Reading a minibinder's interface with the repressor GlcR

The surface this binder covers on GlcR, an HTH-type transcriptional repressor from Gammaproteobacteria, consists of exposed strand backbone and a neighbouring hydrophobic face, bordered by polar loops. Every structure and binding effect described here comes from computation, not measurement.

Target sequence: MPVQTNLALAQALSPDLNITVVTNAPDIAVLLINHPAAEVIMLGGQIQKSTGGAVGQTAINQIQGILFDQAFIGGCAMSPEAGLTGFNYADCEFKKVAMAQSNQVIVGLTADKIPAVARFSVAKCHEISTLVVEEKLDKELLEAFEAEEMTLITV

Starting binder, 92 residues: QEHYEDTMLIRFKDPKARLLFKLIKRIRKRLRRKRKKKKKKKKKKSEEEIIKELIKELKKEDGGYSPEEIRKALKRYFAIREILAKALKKLK

Here is the predicted structure of the unmutated complex.
């Protein structure tokens, strides 16, 4: 089963967080039904089976009227030079809109996605507020990310 | 085999917190640029050191916020990111 960083985040959300969560992912929405404090808005429209989420114009229209404090953006591939990239054009375009509506952009990625470059750009490193990655990455790669205008957290 | 990468968009319900988050973002950006100008290479700082610097700078920004309000806003600003870091560590 592929590792889904934001699904793991959703599962671990503290029960006392008084937040609204907006997601395009049915898996996250279902998981959070049982969260005692969070309000959950699942974005609508046709589910794109290749990505498992709603990434069409309906979902985009829904988020364009909302200002968010934090966006937790999933991604497929990252490098210091190319930034965050993905394999699916519509998914990447949805994420760009989500980022534009958000004060802070956070990306958590497992090491198997780094370094890598996929077909479509999501964000350059300077457009990402915080990158959370595994410490097992090559030291030179970690140094290159540390040189970028973002906060790097290793775990 | 295609990896599903979901998006979570967070809005904190406390209306006062949102204004402080904008201020925190501006101050963090300013502090990061000052560190680059003083040092030719970035130096890794502990999270506690970063929080202390933010509290110091937020006190200079006169928005009528108490030290307690500033600490609560910073805790909220970092809370979900800290949960993500812990979750990623467990996936190892």
């Amino acid at each position: 089963m592929p590792v889904q960083t934001n699904l793991a985040l959703a599962q671990a959300l503290s029960p006392d967080l008084n937040i609204t969560v907006v997601t395009n992912a049915p898996d996250i929405a279902v998981l959070l039904i049982n969260h005692p404090a969070a309000e959950v808005i699942m974005l609508g429209g046709q589910i794109q089976k290749s990505t498992g989420g709603a990434v069409g114009q309906t979902a985009i229209n829904q988020i364009q009227g909302i200002l968010f404090d934090q966006a937790f953006i999933g991604g497929c591939a990252m490098s210091p030079e190319a930034g965050l990239t993905g394999f699916n054009y519509a998914d990447c375009e949805f994420k760009k809109v989500a980022m534009a509506q958000s004060n802070q952009v956070i990306v958590g990625l497992t090491a198997d996605k780094i370094p890598a470059v996929a077909r479509f750009s999501v964000a350059k490193c300077h457009e990402i507020s915080t990158l959370v990655v595994e410490e097992k990455l090559d030291k030179e790669l970690l140094e290159a990310f540390e040189a970028e205008e973002m906060t790097l957290i290793t775990v | 085999q295609e990896h599903y990468e979901d998006t979570m968009l967070i809005r904190f319900k406390d209306p006062k917190a949102r204004l402080l988050f904008k201020l925190i973002k501006r101050i963090r950006k300013r502090l990061r640029r000052k560190r680059k100008k003083k040092k030719k290479k970035k130096k890794k700082k502990s999270e506690e050191e970063i929080i202390k610097e933010l509290i110091k700078e937020l006190k200079k920004e006169d928005g009528g916020y108490s030290p307690e309000e500033i600490r609560k806003a910073l805790k909220r600003y970092f809370a979900i990111r800290e949960i993500l870091a812990k979750a990623l560590k467990k996936l190892k």

The binder's strand, residues 7 to 12, lies between target segments Asn18 to Asn24 and Asp69 to Gly74, hydrogen-bonding to both. Its third helix covers target Leu9, Phe72 and Val132, while its first runs past target Asn103 and Thr151. Below, mutated residues are always the binder's, and the residues they contact are the target's. Each variant is built on and compared with the baseline, the best design so far.

1. Q: What follows from E5K+K36R+L88F? Glu5 forms a salt bridge with target Lys113, Lys36 grazes Ala147, and Leu88 nestles among Leu109, Val132 and Val155. A: Predicted affinity falls steeply. No reliable bound arrangement emerges, so new contacts cannot be read. Charge reversal beside Lys113 and extra bulk at position 88 are both suspects.

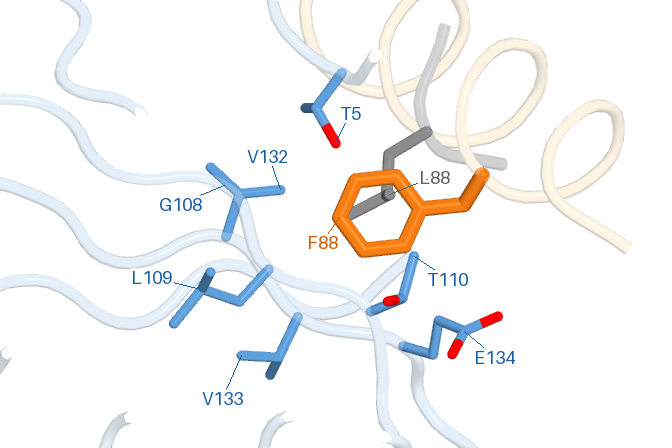
L88F near target Leu109, Thr110 and Val132, with the old side chain gray, the new one orange and target residues blue. Each close-up shows one of several predicted models, with close polar atoms joined by dashes; some don't hold up in repeat predictions, and the text doesn't count them.

2. Q: How does T7L+R11F+F21Y fare? Thr7 bonds through its backbone to target Thr23 and Asn24, Arg11 pairs with Thr20, and Phe21 leans on Asp69. A: The modelled interface deteriorates badly. Leu7 takes over the backbone pairing with Phe72 that belonged to binder Met8, and Phe11 adopts contacts of binder Phe12, suggesting that the strand slips by one residue. Tyr21 meets Asn103.

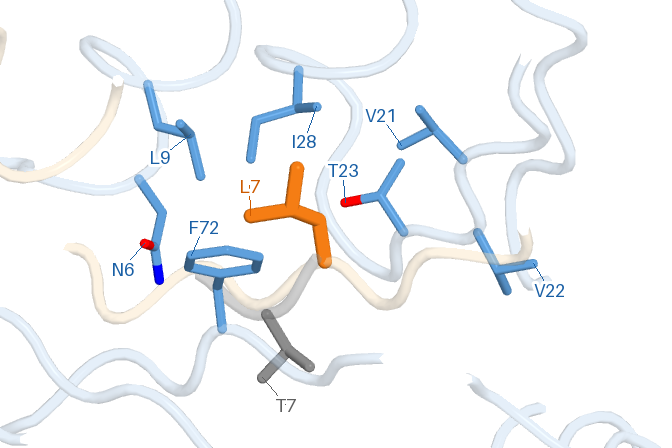
T7L with target Asn6, Val21, Thr23 and Phe72.

3. Q: What if E5K+L88F returns with Y77F? Glu5 and Leu88 start from their sites at target Lys113 and Val132, and Tyr77 rests against Gln104. A: The combination is predicted to destabilize the complex greatly. Phe77 keeps its contacts and Phe88 adds some, but Lys5 abandons Lys113 for Ser50 and Thr51. The lost salt bridge is a plausible cause, though not an isolated one.

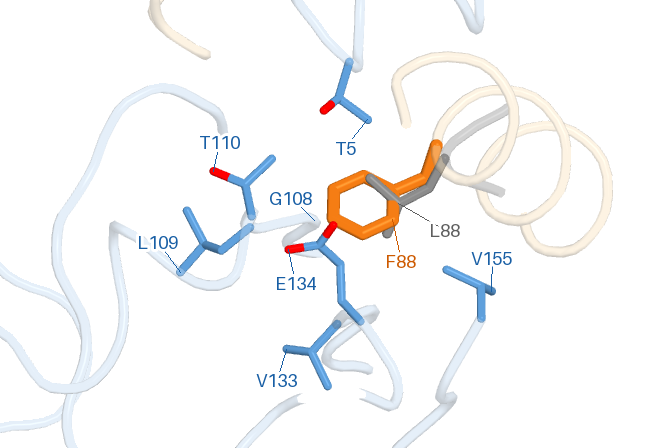
L88F among target Thr5, Gly108, Leu109 and Val155.

4. Q: Where does E5N+L9Q+R11K lead? Glu5 pairs with target Lys113, binder Leu9 fills a pocket lined by Val22, Phe68, Ala71 and Ala98, and Arg11 bonds to the Leu67 backbone. A: Predicted affinity falls. Asn5 has no salt bridge, Lys11 loses Leu67, and Gln9 places an amide among nonpolar groups, which probably repay little of the cost of shedding its water.

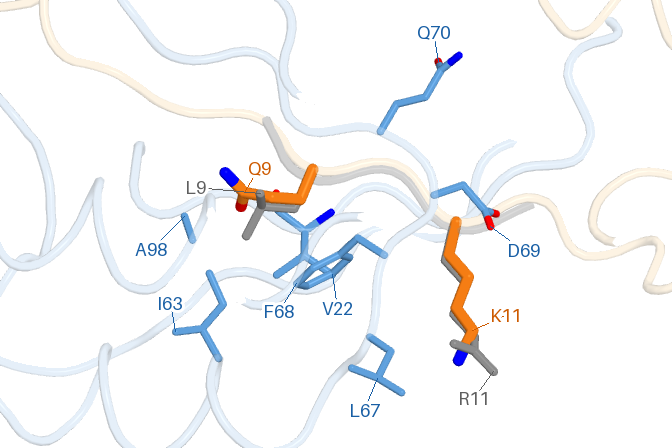
L9Q and R11K with target Val22, Leu67, Phe68 and Ala98.

5. Q: What about M8I+F21Y+R81F? Met8 reaches target Asn6, Leu9, Ala10 and Ile28, Phe21 touches Asp69, and Arg81 lies over Thr130 and Ile153. A: This variant is computed to be unfavorable. Phe81 adds Ile106, but Tyr21 leaves Asp69 and Ile8 loses Leu9 and Ala10. A short, branched side chain may fill that space less well than flexible methionine.

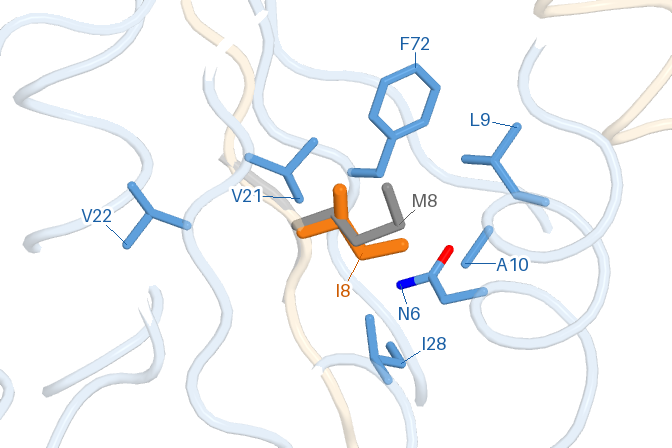
M8I with target Asn6, Leu9, Ala10 and Ile28.

6. Q: What comes of D6T+I27V+R28E? Asp6 sits against target Ala25 and Ile28, Ile27 has no lasting partner, and Arg28 hydrogen-bonds to Thr151. A: Predicted affinity rises, and this variant becomes the baseline. Thr6 retains the backbone bonds to Asn6 and Gly74, Val27 stays clear of the target, and Glu28 only brushes it. Removing a charge from nonpolar surroundings at position 6 may help, but credit cannot be divided among the mutations.

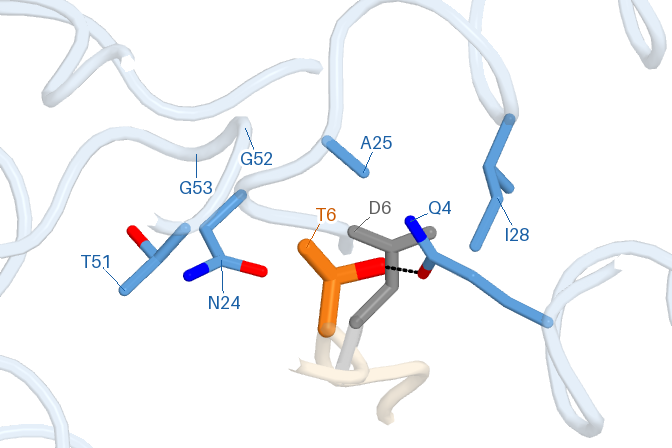
D6T beside target Asn24, Ala25, Ile28 and Gly52.

7. Q: How does the complex respond to R18E+R81K+L84I? Arg18 forms a salt bridge with target Asp69, Arg81 bonds to Thr130, and Leu84 sits against Leu9, Phe72 and Val132. A: Predicted affinity drops sharply, and no dependable binding mode is found. Glu18 might repel Asp69, and isoleucine might fit poorly at position 84, but there are no contacts to confirm either idea.

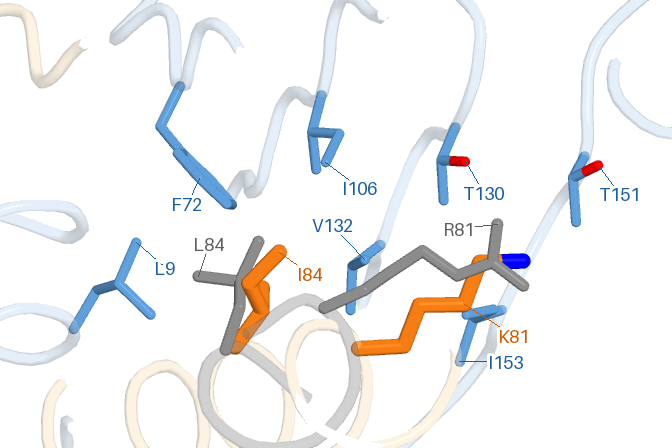
L84I and R81K near target Phe72, Thr130, Val132 and Ile153.

8. Q: And E2N+R18Y+E28M? Glu2 touches target Phe87, Arg18 pairs with Asp69, and Glu28 skims Gln104 and Thr151. A: The modelled interface improves, and these mutations join the baseline. Tyr18 settles against Leu67, while binder Arg11 now supplies the salt bridge to Asp69. That handover may explain why Arg18 can be spared. Asn2 and Met28 make little or no contact, leaving their contribution unclear.

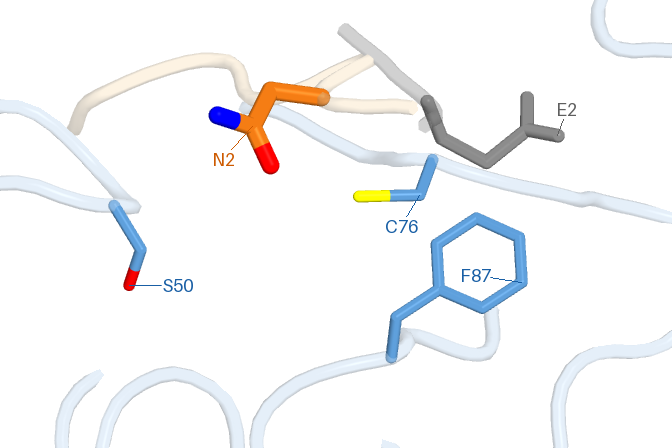
E2N with target Ser50, Cys76 and Phe87.

9. Q: What does E5K+K42L+Y77H do? Glu5 still pairs with target Lys113, Lys42 has no regular partner, and Tyr77 hydrogen-bonds to Gln104. A: The set is predicted to destabilize the complex. Lys5 puts a positive charge near Lys113, probably exchanging attraction for repulsion. His77 also loses the bond to Gln104, and Leu42 scarcely reaches Glu146.

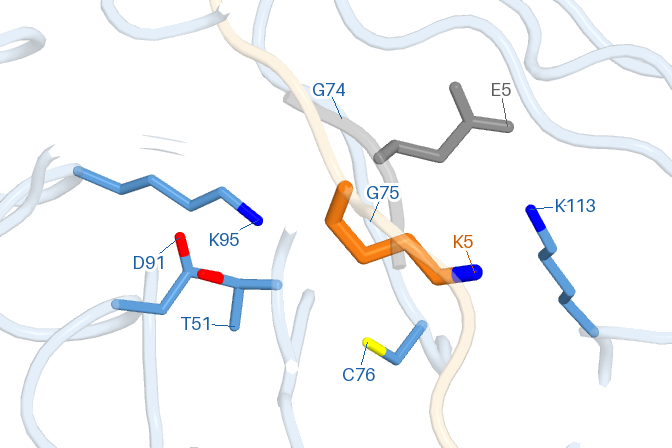
E5K with target Thr51, Gly75, Lys95 and Lys113.

10. Q: What happens with E5V+L9K+K22S? Glu5 holds target Lys113, binder Leu9 occupies the Phe68 pocket, and Lys22 grazes Asn103. A: A large fall in predicted affinity follows. Val5 loses the salt bridge, while Ser22 bonds to Asn103 and Lys9 to Ala98 and Ser102. Those hydrogen bonds probably cannot compensate for putting a charge into a hydrophobic pocket.

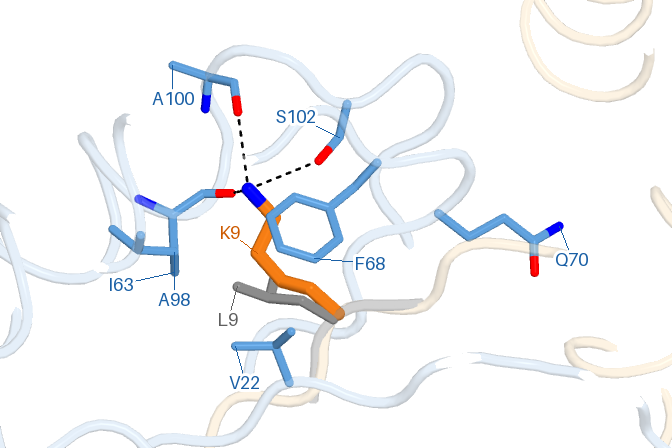
L9K among target Val22, Phe68, Ala98 and Ser102.

11. Q: How about E5Q+L9I+R76H? Glu5 and binder Leu9 engage target Lys113 and the Phe68 pocket, while Arg76 makes no consistent contact. A: The modelled interface deteriorates. Gln5 keeps the backbone bond to Lys95 but cannot form a salt bridge, and Ile9 trades side-chain contact with Val22 for Ile63. His76 hardly meets Gln70. Near matches in size may not suffice when charge or branching differs.

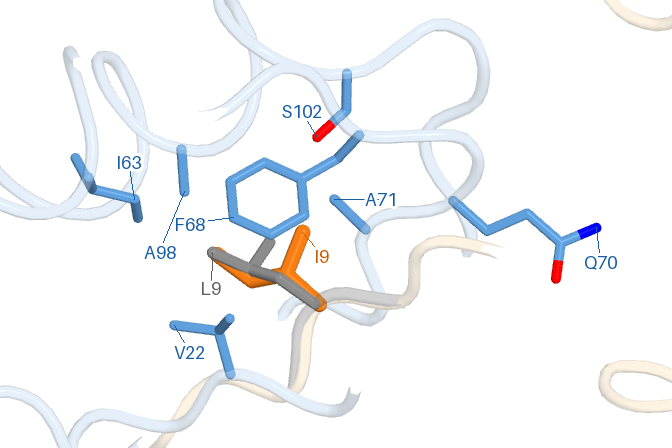
L9I with target Val22, Ile63, Phe68 and Ala71.

12. Q: What is the effect of T7I+F12Y+K22Y? Thr7 touches target Phe94, Phe12 lies against Ile19 and Asp69, and Lys22 is just within reach of Asn103. A: Predicted affinity declines. Ile7 adds Ile73 and Lys95, and both tyrosines keep their predecessors' contacts. Binder Phe21 and Lys36 lose hydrogen bonds elsewhere, but the contacts give no clear explanation.

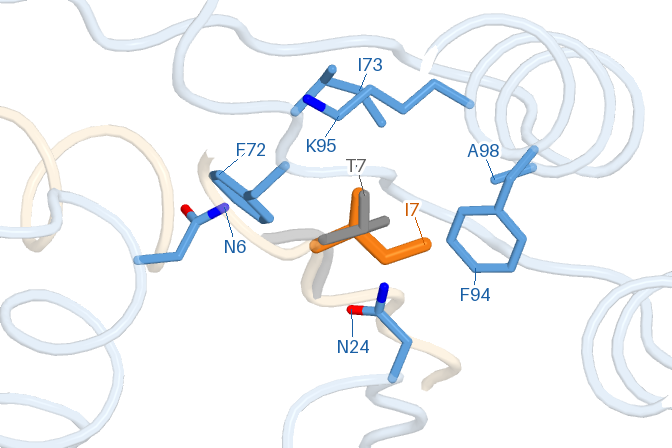
T7I with target Asn24, Ile73, Phe94 and Lys95.

13. Q: Where does T7E+L84V+K92Y take the design? Thr7 adjoins target Phe94, Leu84 covers Leu9, Phe72 and Val132, and Lys92 brushes Glu134. A: It is computed to be highly unfavorable. Glu7 gains a salt bridge with Lys95 but also approaches negatively charged Asp91. Val84 keeps the same neighbours with less bulk, and Tyr92 bonds to Glu134. A confined charge and looser packing could outweigh the new bonds.

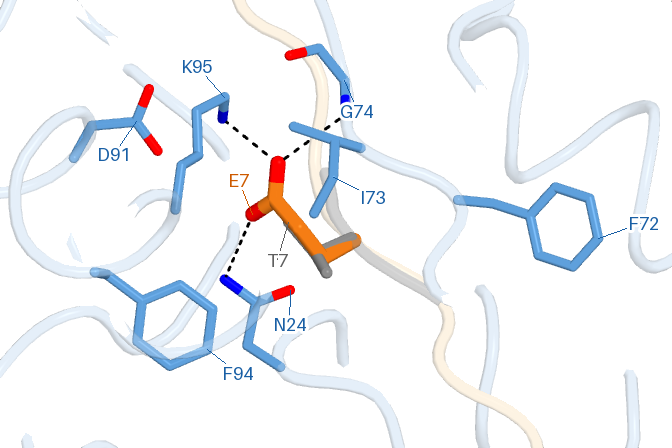
T7E with target Gly74, Asp91, Phe94 and Lys95.

14. Q: What results from I80L+I83L+L84F? All three original residues touch target Leu9; Ile80 also meets Leu17 and Phe72, Ile83 meets Ala12, and Leu84 meets Phe72 and Val132. A: These mutations are predicted to destabilize the complex. Leu80 retains only Phe72, Leu83 keeps its partners, and Phe84 extends to Thr5, Ile106 and Gly108. The ring may crowd the site despite touching more of it.

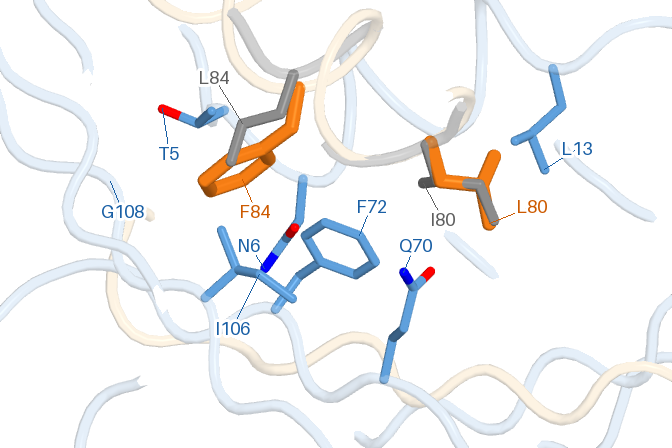
L84F and I80L with target Thr5, Leu13, Phe72 and Ile106.

15. Q: What does N2S+T6Y+L91N bring? Asn2 skims target Ser50, Thr6 touches Ala25 and pairs with Gly74, and Leu91 rests on Val3. A: Predicted affinity is essentially unchanged, and the baseline stays. Tyr6 gains a hydrogen bond to Asp27 and broader packing but loses the Gly74 pairing, so the effects may cancel. Ser2 and Asn91 keep the old contacts.

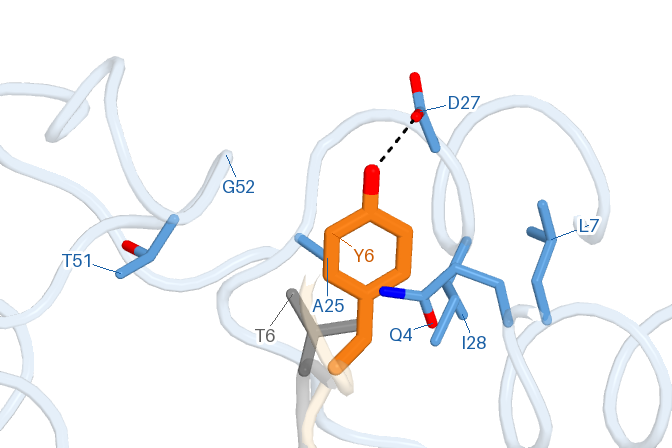
T6Y with target Gln4, Ala25, Asp27 and Ile28.

16. Q: And I80L+R81E+I83V? Ile80 contacts target Leu9, Leu17 and Phe72, Arg81 bonds to Thr130, and Ile83 touches Leu9 and Ala12. A: The modelled interface holds about level, leaving the baseline in place. Glu81 still bonds to Thr130, suggesting that positive charge is dispensable here. Val83 keeps its partners and Leu80 again retains only Phe72. Tolerance of I80L here shifts suspicion in variant 14 toward its other mutations.

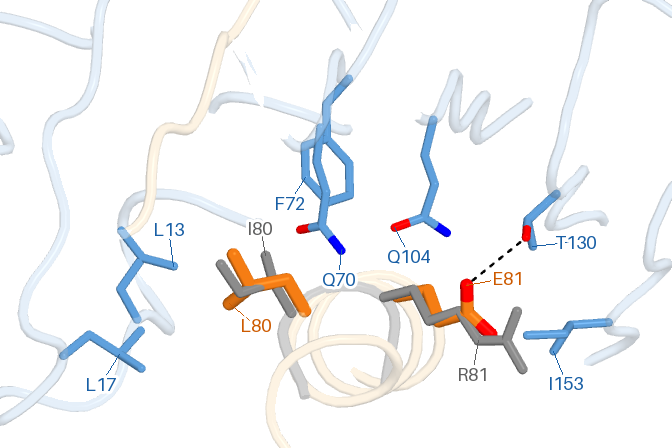
R81E and I80L with target Leu17, Phe72, Thr130 and Ile153.

17. Q: How does K13D+L84K+L91A turn out? Lys13 bonds to the backbones of target Asn18 and Ala37, Leu84 covers Leu9, Phe72 and Val132, and Leu91 touches Val3. A: Predicted affinity falls a long way. Asp13 exchanges Ala37 for Thr20, and Ala91 makes only faint contact. Lys84 bonds to Thr5 and Asn6 but leaves Val132, and its charge on this hydrophobic face is the likeliest penalty.

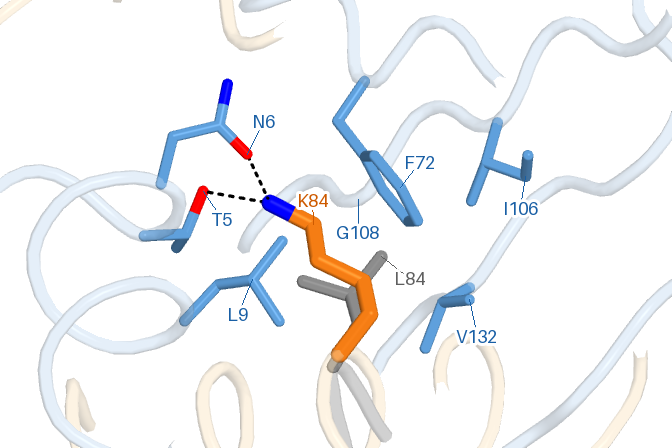
L84K with target Thr5, Asn6, Phe72 and Val132.

18. Q: What do we get from L9M+K13F+I80F? Binder Leu9 fills the target's Phe68 pocket, Lys13 bonds to Ala37, and Ile80 meets Leu9, Leu17 and Phe72. A: The change is computed to be unfavorable. Met9 keeps the pocket contacts, Phe13 loses the Ala37 bond, and Phe80 shifts toward Leu13 and Ile19. Binder Leu84 loses Phe72, so the added bulk may disturb neighbouring packing.

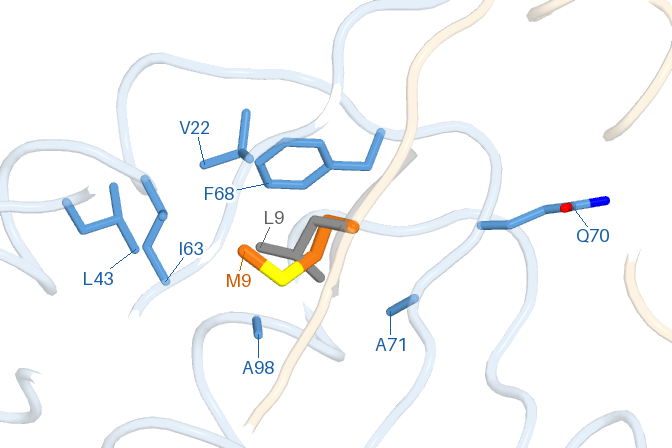
L9M with target Val22, Phe68, Ala71 and Ala98.

The best design overall is variant 8, which differs from the start by E2N+D6T+R18Y+I27V+R28M and has a confidently predicted interface.

Final sequence: QNHYETTMLIRFKDPKAYLLFKLIKRVMKRLRRKRKKKKKKKKKKSEEEIIKELIKELKKEDGGYSPEEIRKALKRYFAIREILAKALKKLK

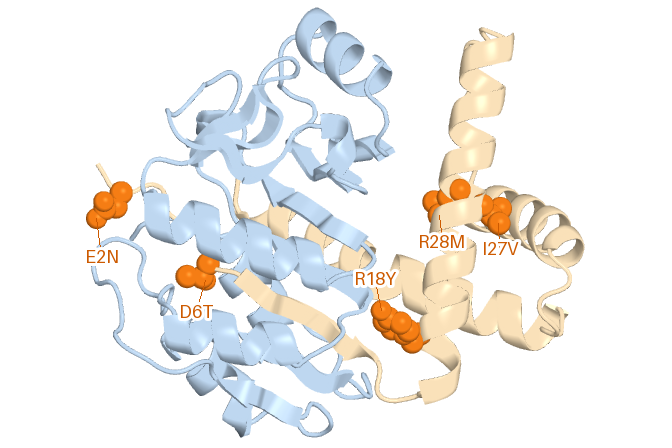
The whole final complex, with the target pale blue, the binder pale orange and side chains that differ from the start as orange spheres.

What does this target want? Because mutations come in groups, preferences at single positions remain inferences. The predictions favor a binder strand held in register, with Thr7 beside target Phe94, Met8 reaching toward Ala10 and Ile28, Leu9 in the Phe68 pocket, and Ile10 and Phe12 against Ile19. They favor binder Glu5 opposite target Lys113, since every variant replacing it fares worse, and an uncharged residue such as threonine at position 6. Near target Asp69 and Leu67, binder Arg11 and Tyr18 make the preferred pair.

On the third helix, the predictions favor leucines at 84 and 88 against the hydrophobic face around target Val132, aliphatic side chains at 80 and 83, and Tyr77 beside target Gln104. Binder positions 2, 81 and 91 appear to accept some polar alternatives. The models argue against charges at binder positions 7, 9 and 84, aromatic bulk at 80, 84 and 88, and assuming that extra contacts alone will raise predicted affinity.